The target is a DUF222 domain-containing protein from Microbacteriaceae.

Target sequence: MSFGQRELEGMIARGELEECPPDAAGADKLIAKARVHHATAAAVVGTDPETAADALHAGNRKALEAVLLARGLRPTKSGGHIAARDGVKVTIGGGRTLRVYDVVRRVRHEGDYLSADSDVDPEDVTANLGDSEALVDSCAAAKDAVPVFVRGRR

Starting minibinder sequence: MSRKAKVVEAVADVHPGLLTGDPEDARAFLASLPPRLQGIVNIYKKPIRAALTGDDDDLESLREWVASVPGNPDLRALFRATLLAELAKQ

A model of the two together, with the target as the first chain:
């Protein structure tokens, strides 16, 4: 099973991902932190939806990074906000739960504007809690199943 | 239309090749997998089972999963076998 070998080699060649030491225990910690961040998002969304959106996004990103770290990969600065998603997509595929990463990232980005009219809508956070939990659950299973990435592996 | 028929139609609309093959061969393939790959099979079971028992949002989620696996032959083989085995339980 190649788990996206050719696609990952392409991402590395384009400078979107880079190799790092694989770390299964670190991947476990990232999933645990993702769940804590999501619990924070749910707890504060009614009073501070901007912080809730930040926490929800941080949790989703850590879940994606856990899968990559278990493989010995990480996003580069150049790869940024897309490389983590695409790296996981080529590893295990994805659906609505993987799409939630981009949705929540956009919700958080709208809250970054410095104006009174740029507030994060708490319903945009609440509507994405379920799909975000499913994302973390899929990443938690995937980190235990995926092989370490080895460049040049046929 | 039955729920199973809606699932088959949703898969056929995106990637009809995932519906080809014998469910007995699919079950044998899944049984032959190393234990660590059962985690990936379990990931794929979730959207398939949700589509078989759920609503149109669950069917759309299945379409998105189906669309994401065709570019990787190994993921396609795992997803196809999982799908055929789940459909045969209906």
């Amino acid at each position: 099973m190649s788990f996206g070998q050719r696609e990952l080699e392409g991402m590395i060649a384009r400078g979107e991902l880079e190799e790092c030491p694989p770390d299964a225990a670190g991947a476990d910690k990232l999933i645990a932190k993702a769940r804590v961040h999501h619990a924070t998002a749910a707890a504060v969304v009614g009073t501070d939806p901007e912080t809730a959106a930040d926490a929800l996004h941080a949790g989703n990103r850590k879940a994606l990074e856990a899968v990559l770290l278990a493989r010995g990969l990480r996003p580069t600065k150049s790869g940024g906000h897309i490389a983590a998603r695409d790296g996981v997509k080529v590893t295990i595929g994805g659906g609505r739960t993987l799409r939630v990463y981009d949705v929540v990232r956009r919700v958080r980005h709208e809250g970054d504007y410095l104006s009174a009219d740029s507030d994060v809508d708490p319903e945009d956070v609440t509507a994405n809690l379920g799909d975000s939990e499913a994302l973390v659950d899929s990443c938690a299973a995937a980190k235990d199943a995926v092989p370490v990435f080895v460049r040049g592996r046929r | 239309m039955s729920r199973k028929a809606k699932v088959v139609e949703a898969v056929a609309d995106v990637h009809p090749g995932l519906l080809t093959g014998d469910p007995e061969d699919a079950r044998a393939f899944l049984a032959s997998l190393p234990p660590r790959l059962q985690g990936i099979v379990n990931i794929y079971k979730k959207p398939i089972r949700a589509a078989l028992t759920g609503d149109d949002d669950d069917l759309e989620s299945l379409r998105e999963w189906v669309a994401s696996v065709p570019g990787n032959p190994d993921l396609r083989a795992l997803f196809r076998a999982t799908l055929l085995a789940e459909l045969a339980k209906q």

All structures, and every gain, loss or tie in binding, are computed rather than measured.

## Trial 1

The binder receives three swaps: V to A at position 7, D to E at 13 and E to R at 60. None of the old residues steadily touches the target. With these in place, the target is predicted to be engaged better than by the starting design, and the variant becomes the template for subsequent swaps.

Only R60 makes contact, lying against target R99 despite their like charges. Binder D57 gains salt bridges to target R96 and R99, and binder L37 reaches target M1, while binder E64 loses a backbone hydrogen bond. The gain may be indirect.

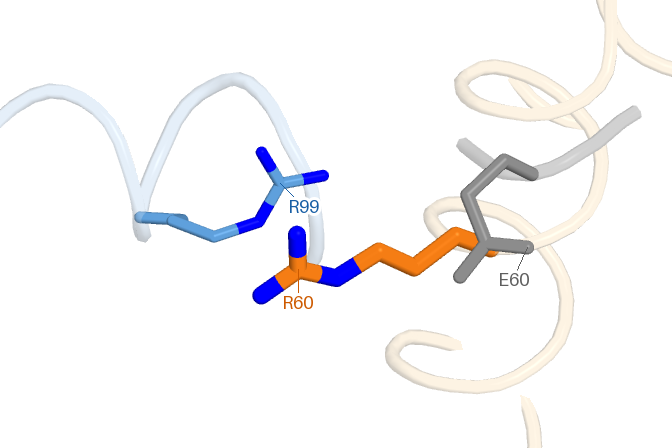
E to R at position 60 beside target R99, with the old side chain gray, the new one orange and the target blue. Only one of the repeated predictions is pictured each time, with dashes for its possible hydrogen bonds; the description keeps to bonds found in a majority of the models.

## Trial 2

The swaps are D to Q at position 58, which forms a salt bridge with target R96, and N to S at 72, which hydrogen-bonds to target S2. Due to this pair, the modelled interaction is severely undermined. No reliable pose emerges. Glutamine lacks the charge and serine has less reach, so either could be responsible.

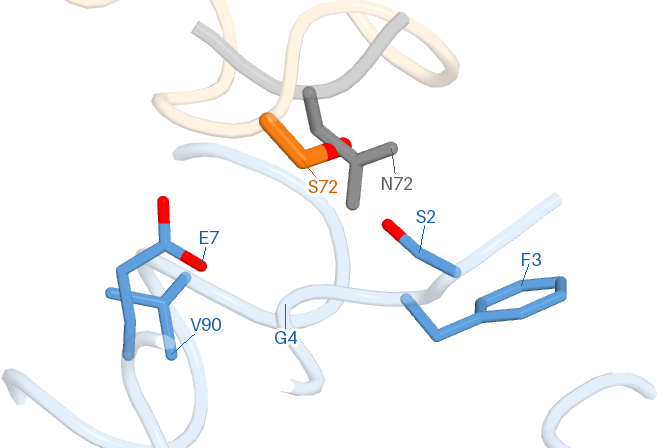
N to S at position 72, with target S2, F3 and V90.

## Trial 3

This trial swaps G to K at position 39, W to R at 65 and N to R at 72. G39 grazes target A141, W65 covers target G93–G95, and N72 bonds to target S2. Against the template, the variant loses heavily on predicted affinity. Its placement is uncertain, but arginine probably substitutes poorly for a broad ring lying on exposed glycine backbone.

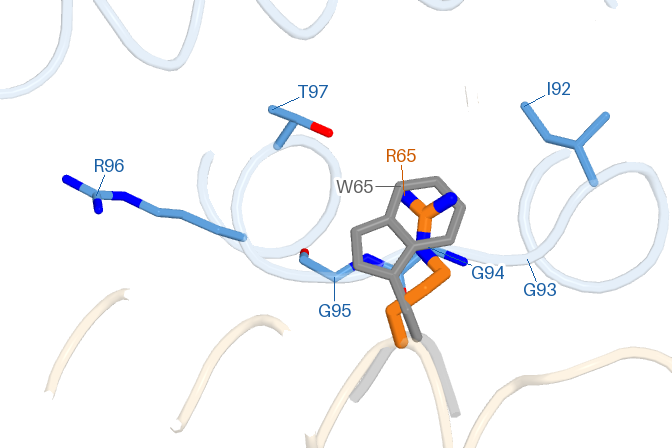
W to R at position 65, overlaid on the template's pose, with target I92–T97.

## Trial 4

The swaps are L to Q at position 75, which contacts target F3 and I92, and L to I at 78, which contacts target M1. Against the target, the variant is predicted to perform far worse than the template. I78 retains M1, but Q75 keeps only F3, suggesting that a polar amide suits this hydrophobic patch poorly.

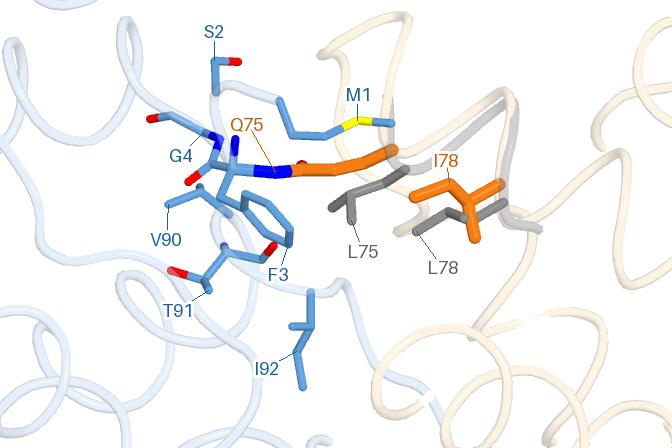
L to Q at position 75 and L to I at 78, with target M1, F3 and I92.

## Trial 5

Here the swaps are N to H at position 72, D to Y at 74 and L to I at 78. N72 and D74 hydrogen-bond to target S2, while D74 and L78 touch target M1. With these applied, binding is expected to be sharply reduced. No dependable pose is found; the rings may disrupt the compact polar contacts at the target's N-terminus.

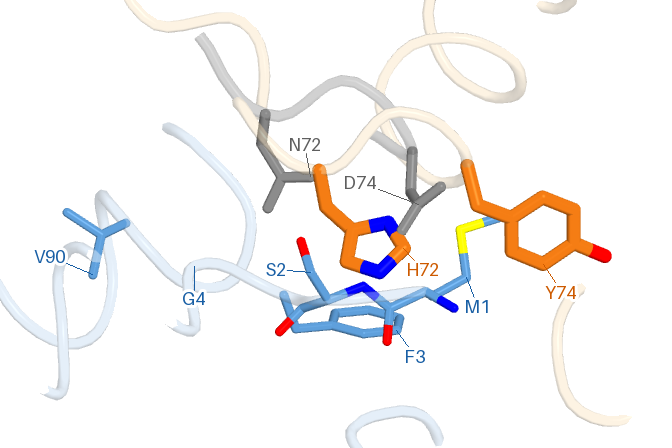
N to H at position 72 and D to Y at 74, overlaid on the template's pose, with target M1–G4 and V90.

## Trial 6

The binder receives R to A at position 36, Y to W at 44 and S to D at 68. R36 brushes target D144 and A145; Y44 and S68 hydrogen-bond to the backbone of target I92 and G94, respectively. After these swaps, the binder is predicted to hold on much more loosely than the template does. The pose is unresolved, and losing both hydroxyl groups is a plausible cause.

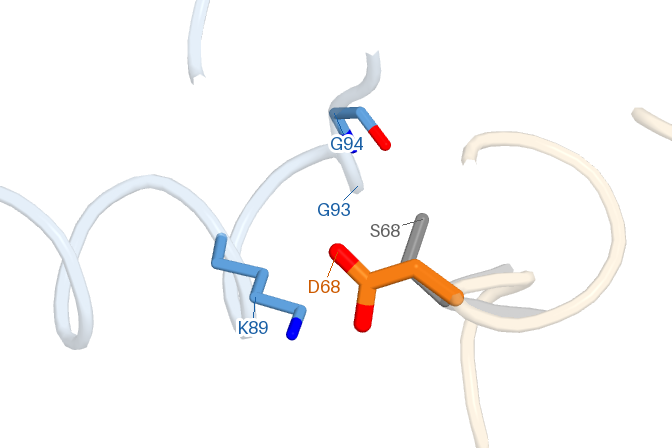
S to D at position 68, overlaid on the template's pose, with target K89, G93 and G94.

## Trial 7

The swaps are S to E at position 61, S to T at 68 and L to H at 75. The serines bond to the backbone of target R96 and G94, respectively, and L75 meets target F3 and I92. With these in place, modelled engagement is far worse than the template's. Without a trustworthy pose, crowding at the serine sites and added polarity at 75 both remain possible explanations.

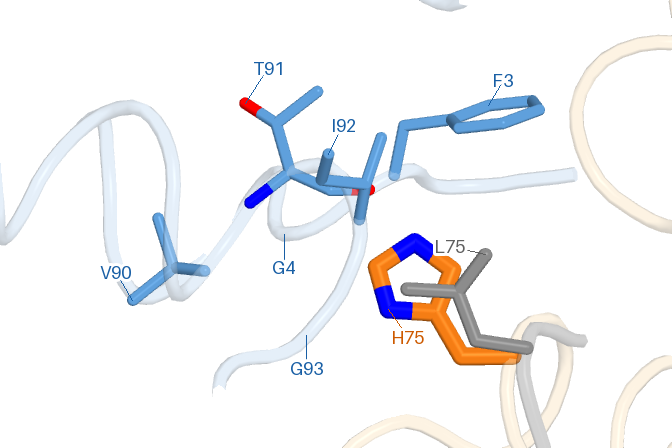
L to H at position 75, with target F3 and V90–G93.

## Trial 8

This trial swaps P to A at position 47 and A to D at 50, both in helix 3 and without steady target contact. Due to these swaps, the predicted interaction is reinforced, and both enter the template.

Neither new residue engages the target. Binder I40 gains target I92, while binder I43 loses target A141 and A142. Removing a proline may let the helix settle differently, though that swap is not tested alone.

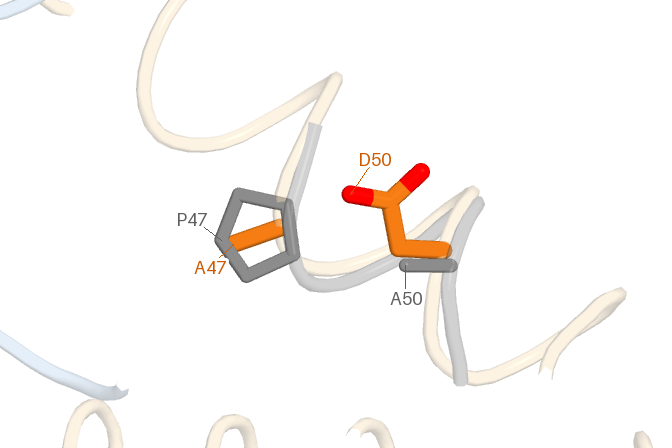
P to A at position 47 and A to D at 50, with no target residue near enough to draw.

## Trial 9

The swaps are Y to G at position 44, which bonds to the backbone of target I92, and L to Y at 78, which rests on target M1. Against the template, the variant loses badly on computed affinity. No credible pose results. Glycine removes the bonding side chain and may loosen helix 3, while tyrosine may crowd M1.

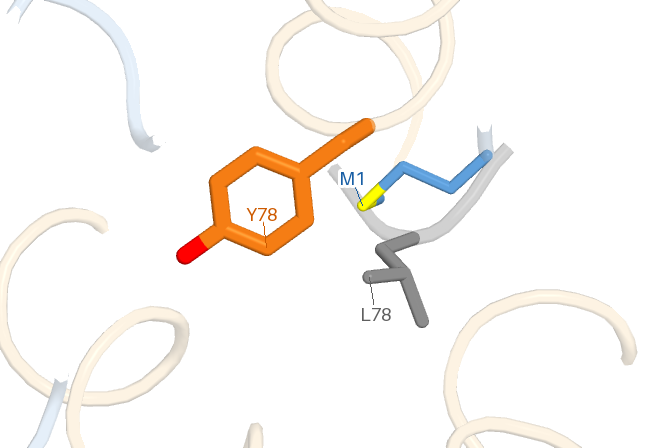
L to Y at position 78, with target M1.

## Trial 10

The swaps are D to S at position 50, S to D at 61 and W to Y at 65. D50 has no steady partner, S61 bonds to the backbone of target R96, and W65 covers target G93–G95. In the model, the variant performs far worse against the target than the template.

D61 and Y65 preserve their predecessors' contacts, but binder D57 loses its salt bridge to target R99 and binder S68 loses target G93. Other contacts form, so these shifts do not fully explain the drop.

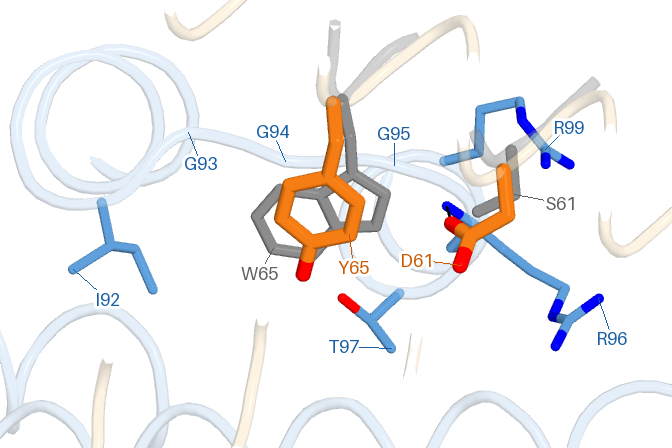
W to Y at position 65 and S to D at 61, with target I92–T97 and R99.

## Trial 11

Helix 4 receives E to G at position 64, which forms a salt bridge with target R99, and V to I at 69, which has no steady contact. With these applied, predicted binding is greatly reduced. The binder cannot be placed with confidence, perhaps because glycine both removes the charge pair and weakens the helix.

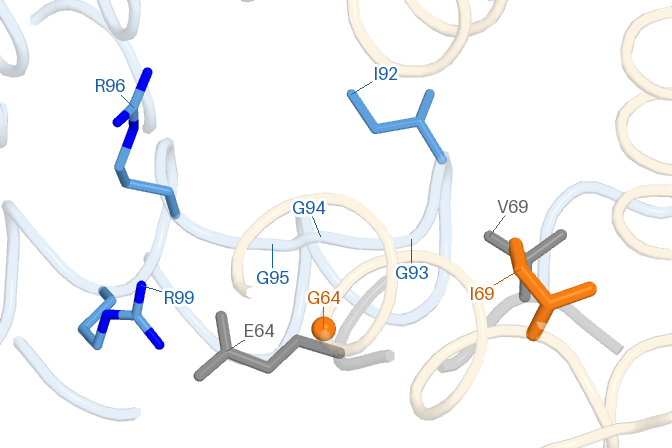
E to G at position 64 and V to I at 69, with target I92–R96 and R99.

## Trial 12

The swaps are T to E at position 20, K to R at 45 and P to A at 70, none at a site of steady contact. After these swaps, the binder is expected to hold on more tightly than the template does, and all three are carried forward.

The new residues also stay clear of the target. Binder I43 regains target A141 and A142, and binder E64 recovers its bond to the backbone of target R96. The effect seems indirect, possibly through a more regular helix 4 without the proline.

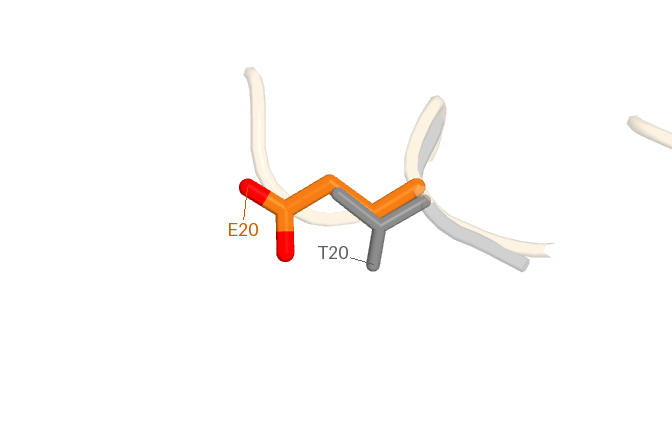
T to E at position 20, with no target residue near enough to draw.

## Trial 13

This trial swaps G to A at position 39, which skims target A141, and I to K at 40, which nestles against target F3, I92 and A145. With these in place, the target is predicted to be engaged far worse than by the template. No convincing pose remains, and burying a charge among nonpolar residues is the likeliest problem.

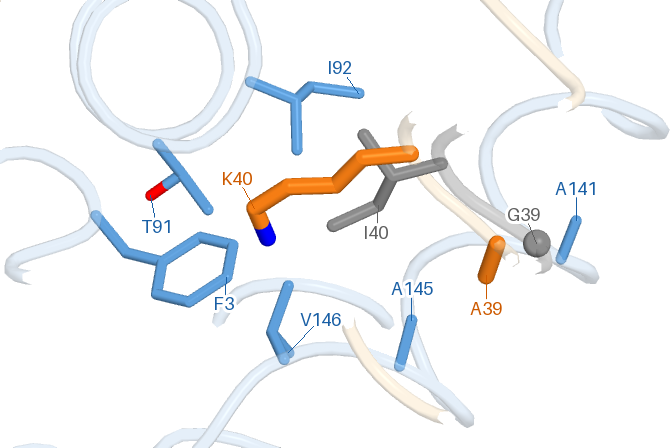
I to K at position 40 and G to A at 39, overlaid on the template's pose, with target F3, I92, A141 and A145.

## Trial 14

The swaps are I to V at position 40, V to L at 69 and L to R at 75. I40 and L75 share target F3 and I92, I40 also meets target A145, and V69 lightly touches target I92 and G93. Due to these swaps, the computed interaction is strongly undermined.

The shorter V40 keeps only F3, and L69 makes no steady contact. R75 leaves F3 and bonds to the backbone of target K89 and V90, which apparently cannot compensate for lost hydrophobic packing.

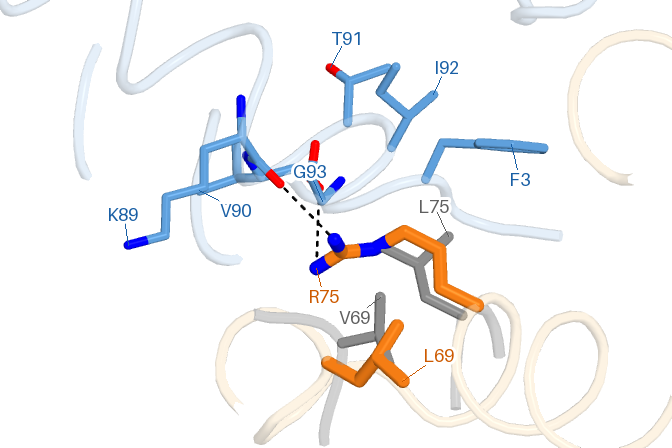
L to R at position 75 and V to L at 69, with target F3 and K89–G93.

## Trial 15

The binder receives R to K at position 36, S to K at 61 and D to G at 74. The old residues bond to the backbone of target A145, R96 and S2, respectively. Against the template, the variant loses by a wide margin on predicted affinity. Its pose is unreliable; those bonds may be disrupted, and K61 could be repelled by the target's arginines.

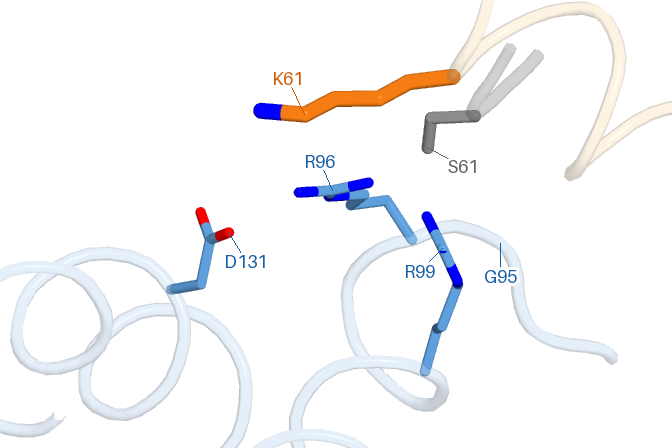
S to K at position 61, with target G95, R96, R99 and D131.

## Trial 16

The swaps are K to L at position 4, E to D at 20 and R to E at 60. Only R60 has a steady partner, target R99. Against the target, the variant is predicted to perform on par with the template, which is retained.

E60 only grazes R99, forming no salt bridge. Binder D55 gains one with target R96, while binder R36 loses its bond to target A145. The tie suggests that charge at position 60 matters little.

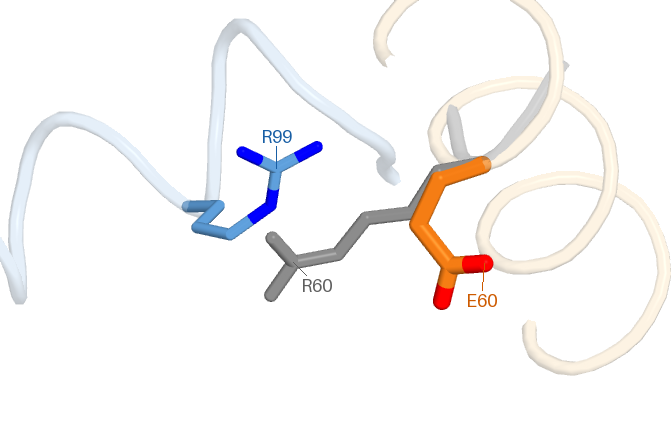
R to E at position 60, with target R99.

## Trial 17

The swaps are L to W at position 33, which brushes target M1, and I to W at 43, which lies on target S138, A141 and A142. With these applied, modelled binding is steeply reduced.

W33 settles against M1, but binder L37 loses that contact. W43 trades both alanines for target T97, and binder W65 loses its backbone bond to target G94. The large rings probably displace existing packing.

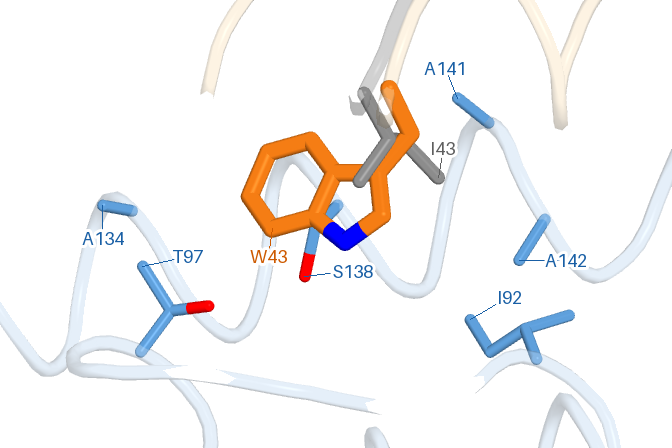
I to W at position 43, with target T97, S138, A141 and A142.

## Trial 18

The swaps are F to Y at position 29, D to S at 58 and L to Y at 75. F29 grazes target M1, D58 pairs with target R96, and L75 contacts target F3 and I92. After these swaps, the binder is predicted to hold on far more loosely than the template does.

Y29 remains peripheral, and S58 replaces the salt bridge with a hydrogen bond. Y75 keeps both partners and adds backbone hydrogen bonds, yet these may not repay the burial of its hydroxyl. Binder D57 also approaches the like-charged target D131.

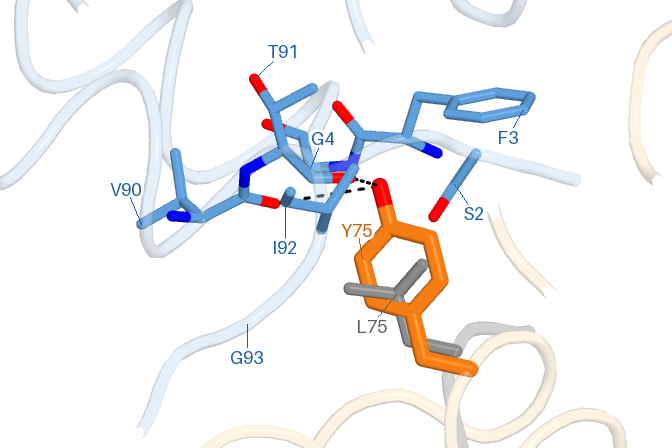
L to Y at position 75, with target F3, G4 and V90–G93.

## Final design

The best design combines the swaps from trials 1, 8 and 12. It has a confidently modelled interface and is predicted to bind far better than the start.

Final sequence: MSRKAKAVEAVAEVHPGLLEGDPEDARAFLASLPPRLQGIVNIYRKAIRDALTGDDDDLRSLREWVASVAGNPDLRALFRATLLAELAKQ

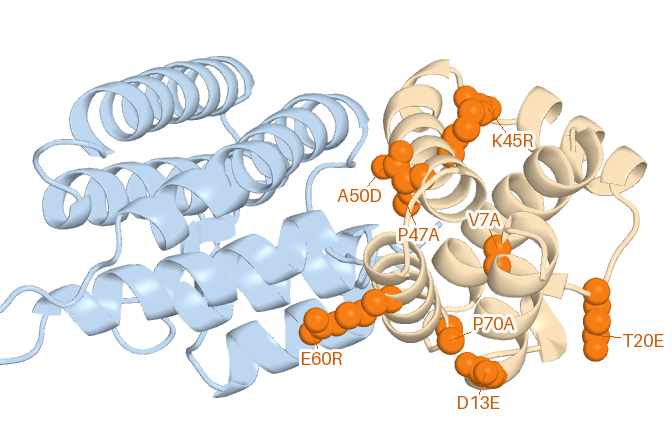
The final complex, with the target pale blue, the binder pale orange and side chains differing from the start as orange spheres.

## What the predictions favor

Every trial combines swaps, so preferences at single positions are inferences. The predictions favor aliphatic side chains at binder L37, I40, L75 and L78 against the hydrophobic patch of target M1, F3 and I92, with I43 on target A141 and A142.

Along target I92–R96, they favor the broad ring of binder W65 and backbone hydrogen bonds from binder Y44, S61 and S68. Acidic binder D57, D58 and E64 complement target R96 and R99. At the edges, binder R36 bonds to target A145, while compact polar residues at binder positions 72 and 74 suit the target's N-terminus.

The predictions argue against polar or charged groups at binder positions 40 and 75, extra bulk at 43, 61 and 68, and removing the acids at 58 and 64. Predicted gains come from keeping this interface and changing residues outside it, including helical prolines.